# Side-chain swaps in a nanobody designed against RelE

The target is the addiction module toxin RelE from Bacteroidota.

Target sequence: MSYNVFVVPQFKKELKKLAKKYPSIKDDFTAFIKTIELNPKQGISLGNNCYKVRIAIQSKGKGKRGGARIITHFLVDKATVFLLSIYDKSSKNNLSKQELIELLKDIPD

Starting nanobody, numbered sequentially along the chain: QVQLVESGGGLVQAGGSLRLSCAASGSSISDYTMGWYRQAPGKQREVVATSTTDGTTNYADSVKGRFTISRDNDKNTVDLQMNNLKPEDTADYYCRAAVTVDDMPIESYWGQGTQVTVSS

Backbone model:
């Protein structure tokens, strides 16, 4: 069974910025999509059906630990994973609860 | 958003034919790259055929010349005609609708699947 994926507008902006910085990001992200479509609860739970997933950025050469973070929300009744935010670990370390609440507002009704 | 429902699967003898249909609702398929995917037991899901919004079609090498993808924007359906079926075509078949920007998938929607079994 495969789950739906929807990328919110803020995620698109952040992904575009990373794509300018890291040549491999298109391939890295496409590979991630294949995994999240099969496992929507991947990563560490943040509460509110949100997860933080670590992905490697191949052109950065730092493995998953030094790569990017993706914030997701899994909506069970729509069988859909929403991709809320992507950021480079070097530019941001942790997401606050207030930031998470703000990201959840970006999910289409 | 788009909901997808596949139909037309079943049991067929090798050399036979089946036509799978994917009915879309909630949005027009004219806005999506449509595709058929399959997954055999114990294997990874693989692309079978795609139809882009500009009408370009692509096929896996294993099905070229035997399978044909077609879309009907008026009926909001995407079909997969499967001819000269082989036992290795046995799989669950899934319909997918996708939106891609700069070669990155930003929307992806899946049907529940329909089972095809090809007996020798």
């Amino acid at each position: 069974m495969s789950y739906n994926v929807f990328v919110v507008p803020q995620f698109k902006k952040e992904l575009k910025k990373l794509a300018k910085k890291y040549p491999s990001i298109k391939d890295d992200f496409t590979a991630f999509i294949k995994t999240i479509e099969l496992n929507p609860k991947q990563g560490i739970s943040l509460g509110n059906n949100c997860y933080k997933v670590r992905i490697a950025i191949q052109s950065k050469g730092k493995g998953k630990r030094g790569g990017a973070r993706i914030i997701t929300h899994f909506l069970v009744d729509k069988a859909t994973v929403f991709l809320l935010s992507i950021y480079d670990k070097s530019s941001k370390n942790n997401l606050s609860k207030q930031e998470l609440i703000e990201l959840l507002k970006d999910i289409p009704d | 958003q788009v909901q997808l429902v596949e139909s037309g699967g079943g049991l067929v003898q090798a050399g036979g034919s089946l036509r799978l249909s994917c009915a879309a609702s909630g949005s027009s398929i004219s806005d999506y790259t449509m595709g058929w995917y399959r997954q055999a037991p114990g294997k990874q899901r693989e692309v079978v055929a795609t139809s882009t919004t500009d009408g370009t079609t692509n096929y896996a090498d294993s099905v070229k010349g035997r399978f044909t993808i077609s879309r009907d924007n008026d009926k909001n359906t995407v079909d997969l005609q499967m001819n000269n079926l082989k036992p290795e075509d046995t799989a669950d078949y899934y319909c997918r609708a996708a939106v891609t920007v700069d070669d990155m998938p930003i929307e992806s929607y899946w049907g529940q699947g329909t089972q095809v079994t090809v007996s020798s």

All structures and binding outcomes here come from computation, and none has been measured.

## Design 1: R96N

With R96N, predicted binding is essentially unchanged. The nanobody's R96, in CDR3, forms a salt bridge with target E37, whereas the shorter, neutral asparagine makes no lasting contact. The bridge seems dispensable here, perhaps because binder R45, S108 and W110 also engage E37 in the starting structure. The starting design remains the current lead.

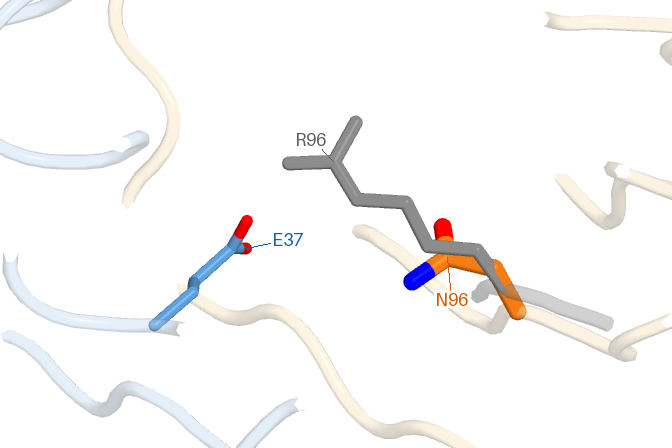
R96N near target E37, with the old side chain in gray, the new one in orange and target residues in blue. Each close-up shows one of several predicted models, with close polar atoms joined by dashes; the text goes by what most predictions agree on, which may be fewer bonds.

## Design 2: I106L and S108D

Swapping in I106L and S108D is expected to reduce affinity sharply. In the lead, these CDR3 residues form backbone hydrogen bonds with a target strand, I106 with V7 and S108 with V5. I106 also rests against target V7 and K12, and S108 hydrogen bonds to target E37.

The variant cannot be placed reliably on the target. An aspartate beside E37 would bring negative charges together, which makes S108D the likelier cause, although the swaps are not separated. Neither is kept.

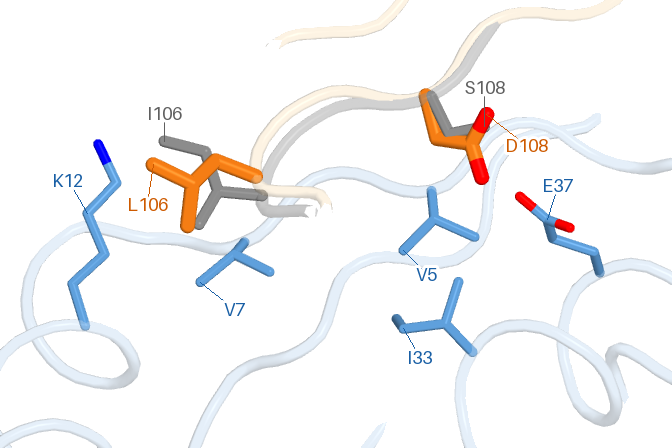
I106L and S108D, overlaid on the earlier design's pose, with target V5, V7, K12, I33 and E37.

## Design 3: T56S and P105I

The modelled interaction gets stronger with T56S and P105I. Position 56, in CDR2, has no persistent target contact as either residue. In CDR3, P105 sits against target I33, while the isoleucine only grazes I33 and F29.

These contacts do not explain the gain. Removing proline's ring may let the loop settle differently, but neither swap can be credited alone. Both go into the current lead.

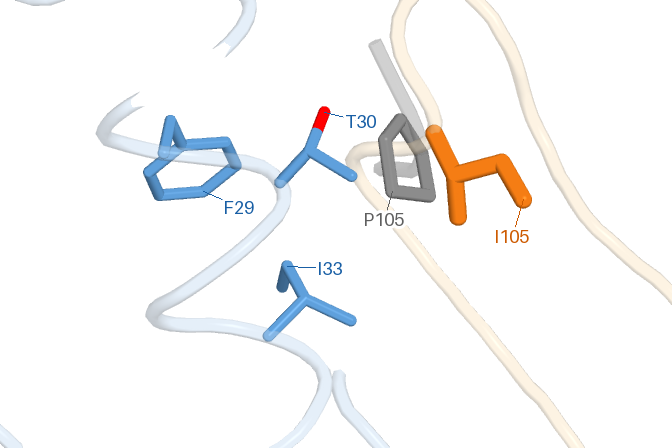
P105I beside target F29, T30 and I33.

## Design 4: M104F

M104F is expected to enhance affinity. The methionine in CDR3 lies against target L15, K26 and F29. Phenylalanine keeps those partners and also reaches A19 and I25, while the neighboring binder residue D103 gains packing and a salt bridge with target K26.

This helical patch is largely hydrophobic, and even its lysine offers a nonpolar stem. A broad, rigid ring probably fills it better than a slender methionine. F104 joins the current lead.

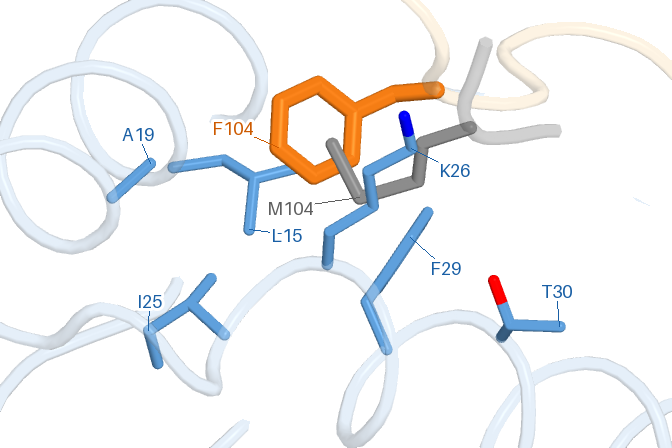
M104F among target L15, A19, I25, K26, F29 and T30.

## Design 5: T53S, A98R, V99L and I106Y

Predicted binding is improved by the combination of T53S, A98R, V99L and I106Y. Binder positions 53 in CDR2 and 98 and 99 in CDR3 make no consistent target contact before or after. In the lead, I106 touches target V7 but no longer K12. Tyrosine lies against both and preserves the backbone hydrogen bond to V7.

A ring spanning valine and the lysine stem is a plausible source of the gain, though the other swaps could help by shaping the loops. All four carry forward in the current lead.

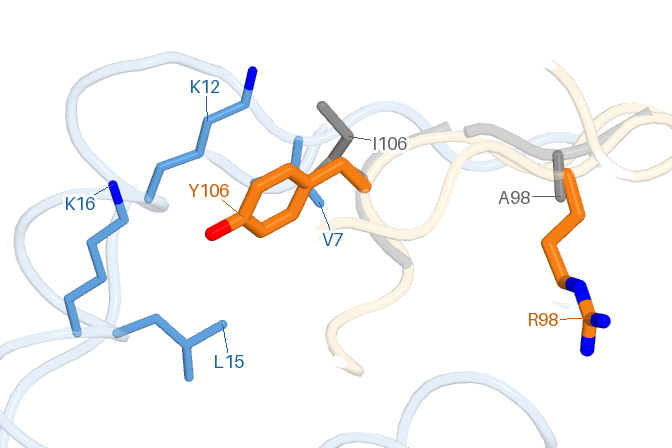
I106Y and A98R, shown with target V7, K12, L15 and K16.

## Design 6: F104L and Y109P

With F104L and Y109P, the nanobody is much less likely to bind, by the model. The lead's F104 fills the hydrophobic patch and its Y109 lies against target N4, but the variant has no dependable pose.

Leucine offers less surface than phenylalanine. Proline restricts the backbone between binder S108 and W110, which both hydrogen bond to the target strand, so it may disturb that pairing. The current lead stays.

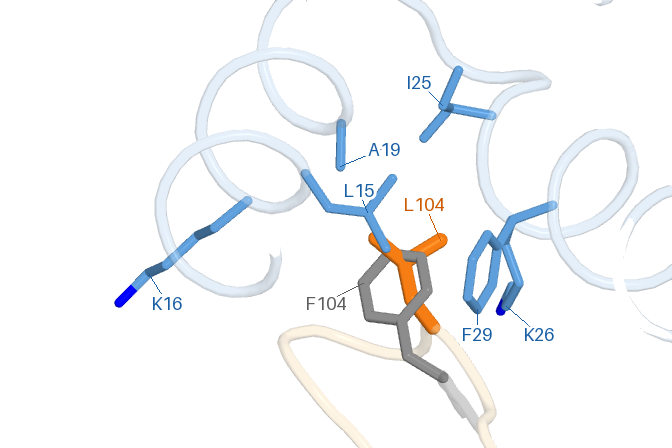
F104L with target L15, K16, A19, I25, K26 and F29.

## Design 7: E107S

E107S weakens the modelled interaction. The lead's E107, in CDR3, leans on target F6, whereas serine only brushes F6 and V5. Glutamate has no salt bridge here, so its value probably lies in the length of its side chain, whose methylene groups can cover an aromatic ring. E107 is retained.

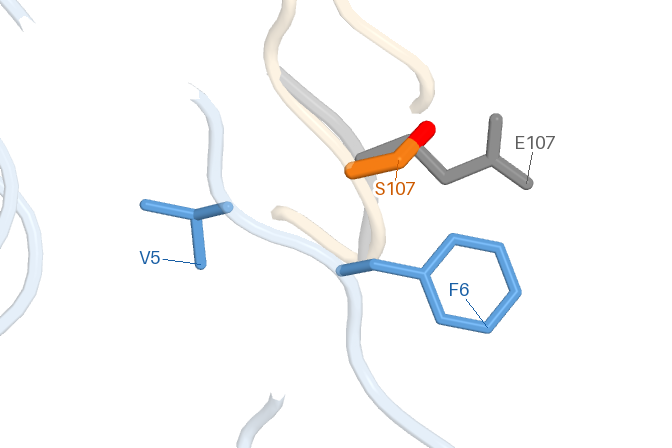
E107S next to target V5 and F6.

## Design 8: S108H

Predicted binding is greatly reduced by S108H. The histidine keeps serine's hydrogen bonds to target V5 and E37, adds one to the backbone of target Y3, and presses against V5 and E37. Meanwhile, binder R96 loses its salt bridge to E37.

That loss is unlikely to be the whole explanation, since design 1 tolerates it. More probably, the ring crowds a spot sized for serine, and the extra contacts do not mean a better fit. The lead keeps S108.

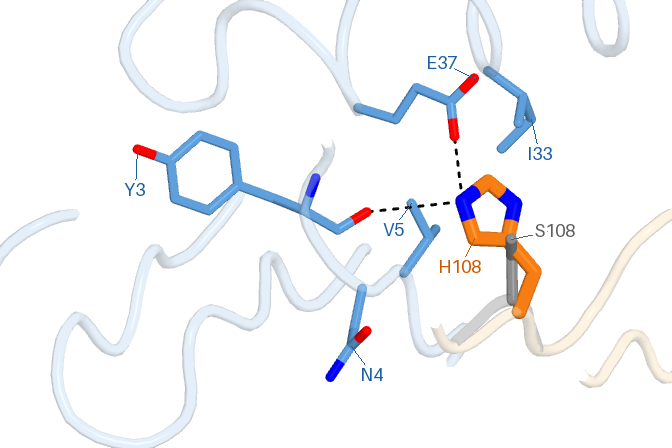
S108H with target Y3, N4, V5, I33 and E37.

## Design 9: R96L and Y109V

R96L together with Y109V is expected to reduce affinity. Leucine gives up the salt bridge to target E37, although binder R98 forms one instead. V109 touches target N4, as tyrosine does, and also F6.

The contacts offer no clear explanation. Design 1 casts some suspicion on Y109V, but it uses a different replacement at 96 in an earlier background. Both swaps are dropped.

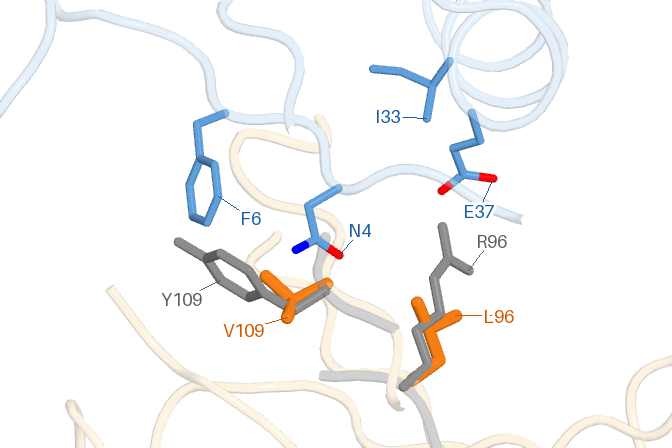
Y109V and R96L, shown with target N4, F6, I33 and E37.

## Design 10: D102E, D103E, F104S and S108K

The modelled interaction gets far weaker with D102E, D103E, F104S and S108K. No trustworthy pose emerges. In the lead, D102 grazes target K26, D103 forms a salt bridge with it, F104 covers the hydrophobic patch, and S108 bonds to target V5 and E37.

The glutamates preserve charge, but serine at 104 removes the ring, and lysine at 108 may be too bulky despite complementing E37. The blame cannot be divided, and the current lead stands.

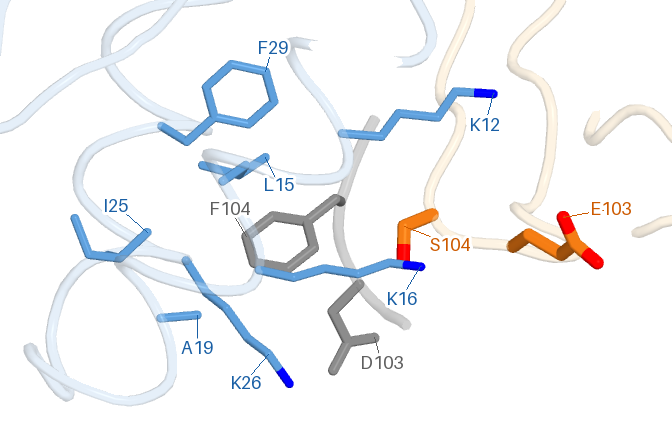
F104S and D103E, overlaid on the earlier design's pose, with target K12, L15, K16, A19, I25, K26 and F29.

## Design 11: D103L and Y106H

Predicted binding is reduced when D103L is paired with Y106H. L103 still touches target K26 but cannot form aspartate's salt bridge. H106 retains the backbone bond to target V7 and the contact with K12, yet no longer packs against V7.

Losing the charge pair could matter, as could using a smaller, more polar ring beside a valine. The lead keeps D103 and Y106.

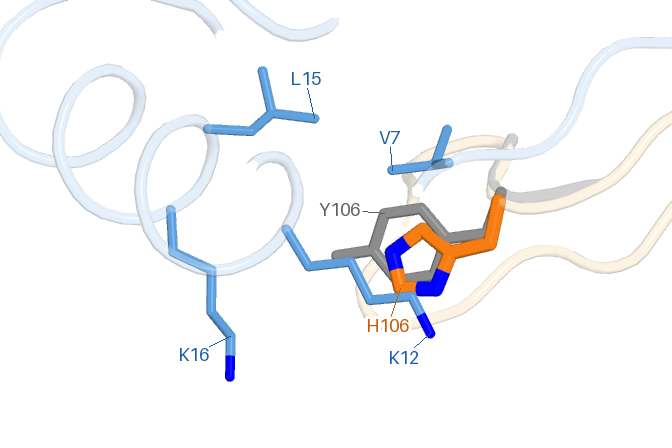
Y106H with target V7, K12, L15 and K16.

## Design 12: D102N and I105A

D102N and I105A make the nanobody far less likely to bind, by the model. N102 loses aspartate's faint contact with target K26. I105 lightly touches target V7, F29 and I33, while alanine only skims K12. Binder F104 also loses contact with target I25.

Such light contacts hardly account for so large a drop. These residues may instead hold the loop in a shape that seats F104. Neither swap is adopted.

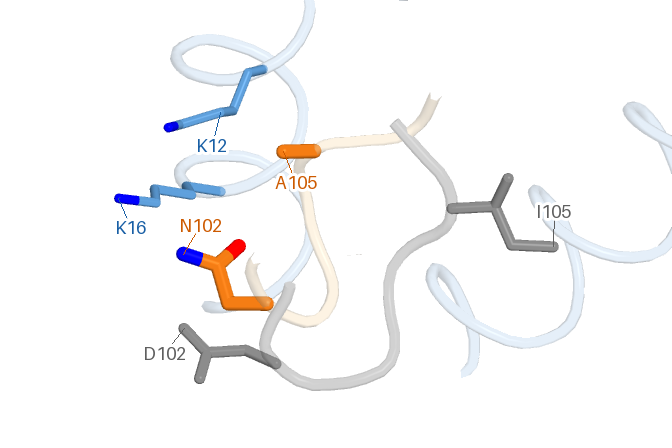
I105A and D102N with target K12 and K16, the old binder overlaid on the new pose.

## Design 13: D103L and F104V

The pairing of D103L and F104V is expected to reduce affinity. L103 leaves target K26, giving up the salt bridge, and just grazes T30. V104 reaches target K26 and F29 but misses L15, A19 and I25.

Both swaps are hydrophobic, yet valine seems too short for the patch and leucine cannot answer lysine's charge. The current lead is unchanged.

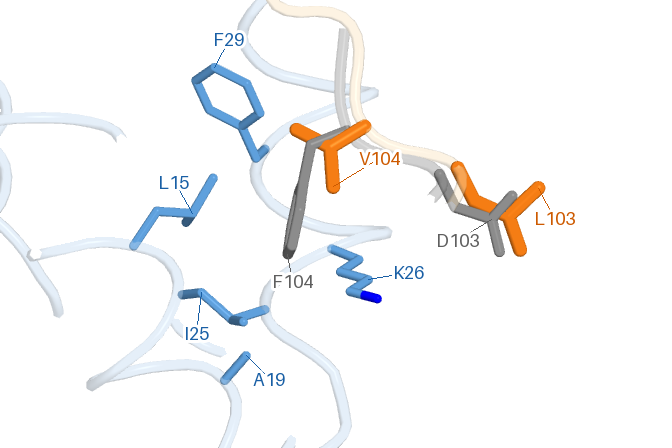
F104V and D103L with target L15, A19, I25, K26 and F29.

## Design 14: F104L and Y109T

With F104L and Y109T, the modelled interaction gets weaker. L104 holds on to target L15 and K26 but loses A19, I25 and F29. T109 keeps tyrosine's contact with target N4, and binder Q1 gains a hydrogen bond to target T80.

Poorer coverage of the patch is a reasonable explanation, though Y109T may contribute. Because F104L permits a pose here, the proline looks responsible for its absence in design 6. Neither swap is carried forward.

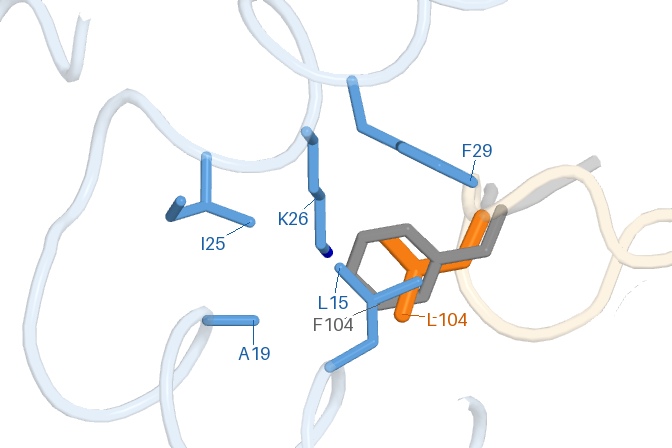
F104L against target L15, A19, I25, K26 and F29.

## Design 15: S108F and Y109T

Predicted binding falls steeply with S108F and Y109T. F108 maintains the backbone bond to target V5 and packs against V5, I33 and E37, but lacks serine's hydrogen bond to E37. T109 has only a tenuous hold on target N4. Binder R45 loses its hydrogen bond to target S2, and R96 its salt bridge to E37.

Y109T also appears in the milder decline of design 14, so bulk at 108 is again the main suspect. The lead stays as it is.

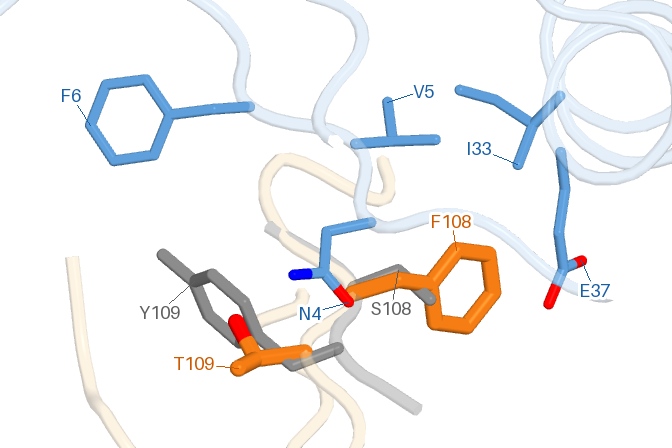
S108F and Y109T with target N4, V5, F6, I33 and E37.

## Design 16: F104D, Y106D, E107G and Y109F

Combining F104D, Y106D, E107G and Y109F is expected to reduce affinity severely. D104 abandons the hydrophobic patch, touching target K12 and forming a salt bridge with K26, which binder D103 no longer contacts. D106 keeps the backbone bond to target V7 and forms a salt bridge with K12, but loses packing on V7. G107 loses target F6 and only brushes V5, while F109 touches both N4 and F6.

The new charge pairs apparently cannot make up for the lost nonpolar packing. None of these swaps is kept.

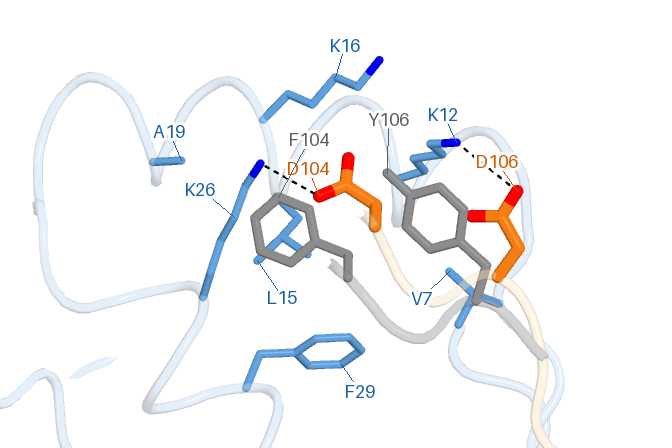
F104D and Y106D with target V7, K12, L15, K16, A19, K26 and F29.

## What the predictions favor against RelE

The best overall is design 5, which carries T53S, T56S, A98R, V99L, M104F, P105I and I106Y. Its predicted binding is much better than the starting nanobody's, and its modelled interface is confident.

Final sequence: QVQLVESGGGLVQAGGSLRLSCAASGSSISDYTMGWYRQAPGKQREVVATSTSDGSTNYADSVKGRFTISRDNDKNTVDLQMNNLKPEDTADYYCRARLTVDDFIYESYWGQGTQVTVSS

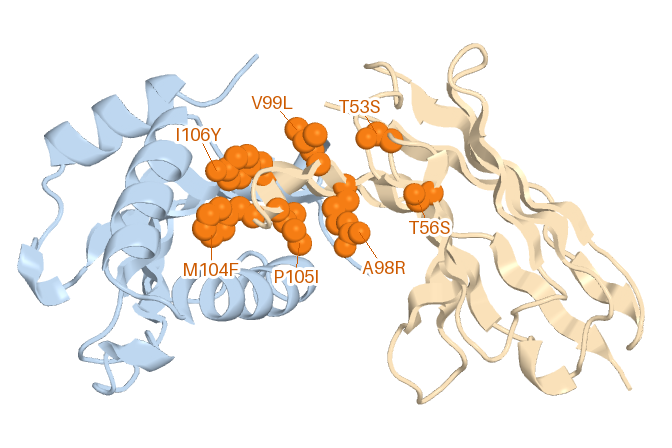
The final complex, with the target in pale blue, the nanobody in pale orange and side chains that differ from the start as orange spheres.

The predictions favor a binder that pairs its backbone with the target strand, through Y106 to target V7, S108 to V5 and framework W110 to N4. S108 and W110 also hydrogen bond to target E37, and binder R45 to target S2. Position 108 appears to need a small polar residue, and 107 a side chain long enough to cover target F6. Tyrosine at 109, against target N4, is never bettered.

On the helical surface, the model prefers phenylalanine at 104 to cover target L15, A19, I25, K26 and F29. The best design flanks it with D103, paired with target K26, and a large aromatic at 106 across V7 and K12. The case for those residues, and for keeping D102 and I105, rests on combined swaps.

The predictions argue against bulk or charge at 108, proline at 109, smaller side chains at 104 or 107, and trading hydrophobic coverage for salt bridges to the target's lysines.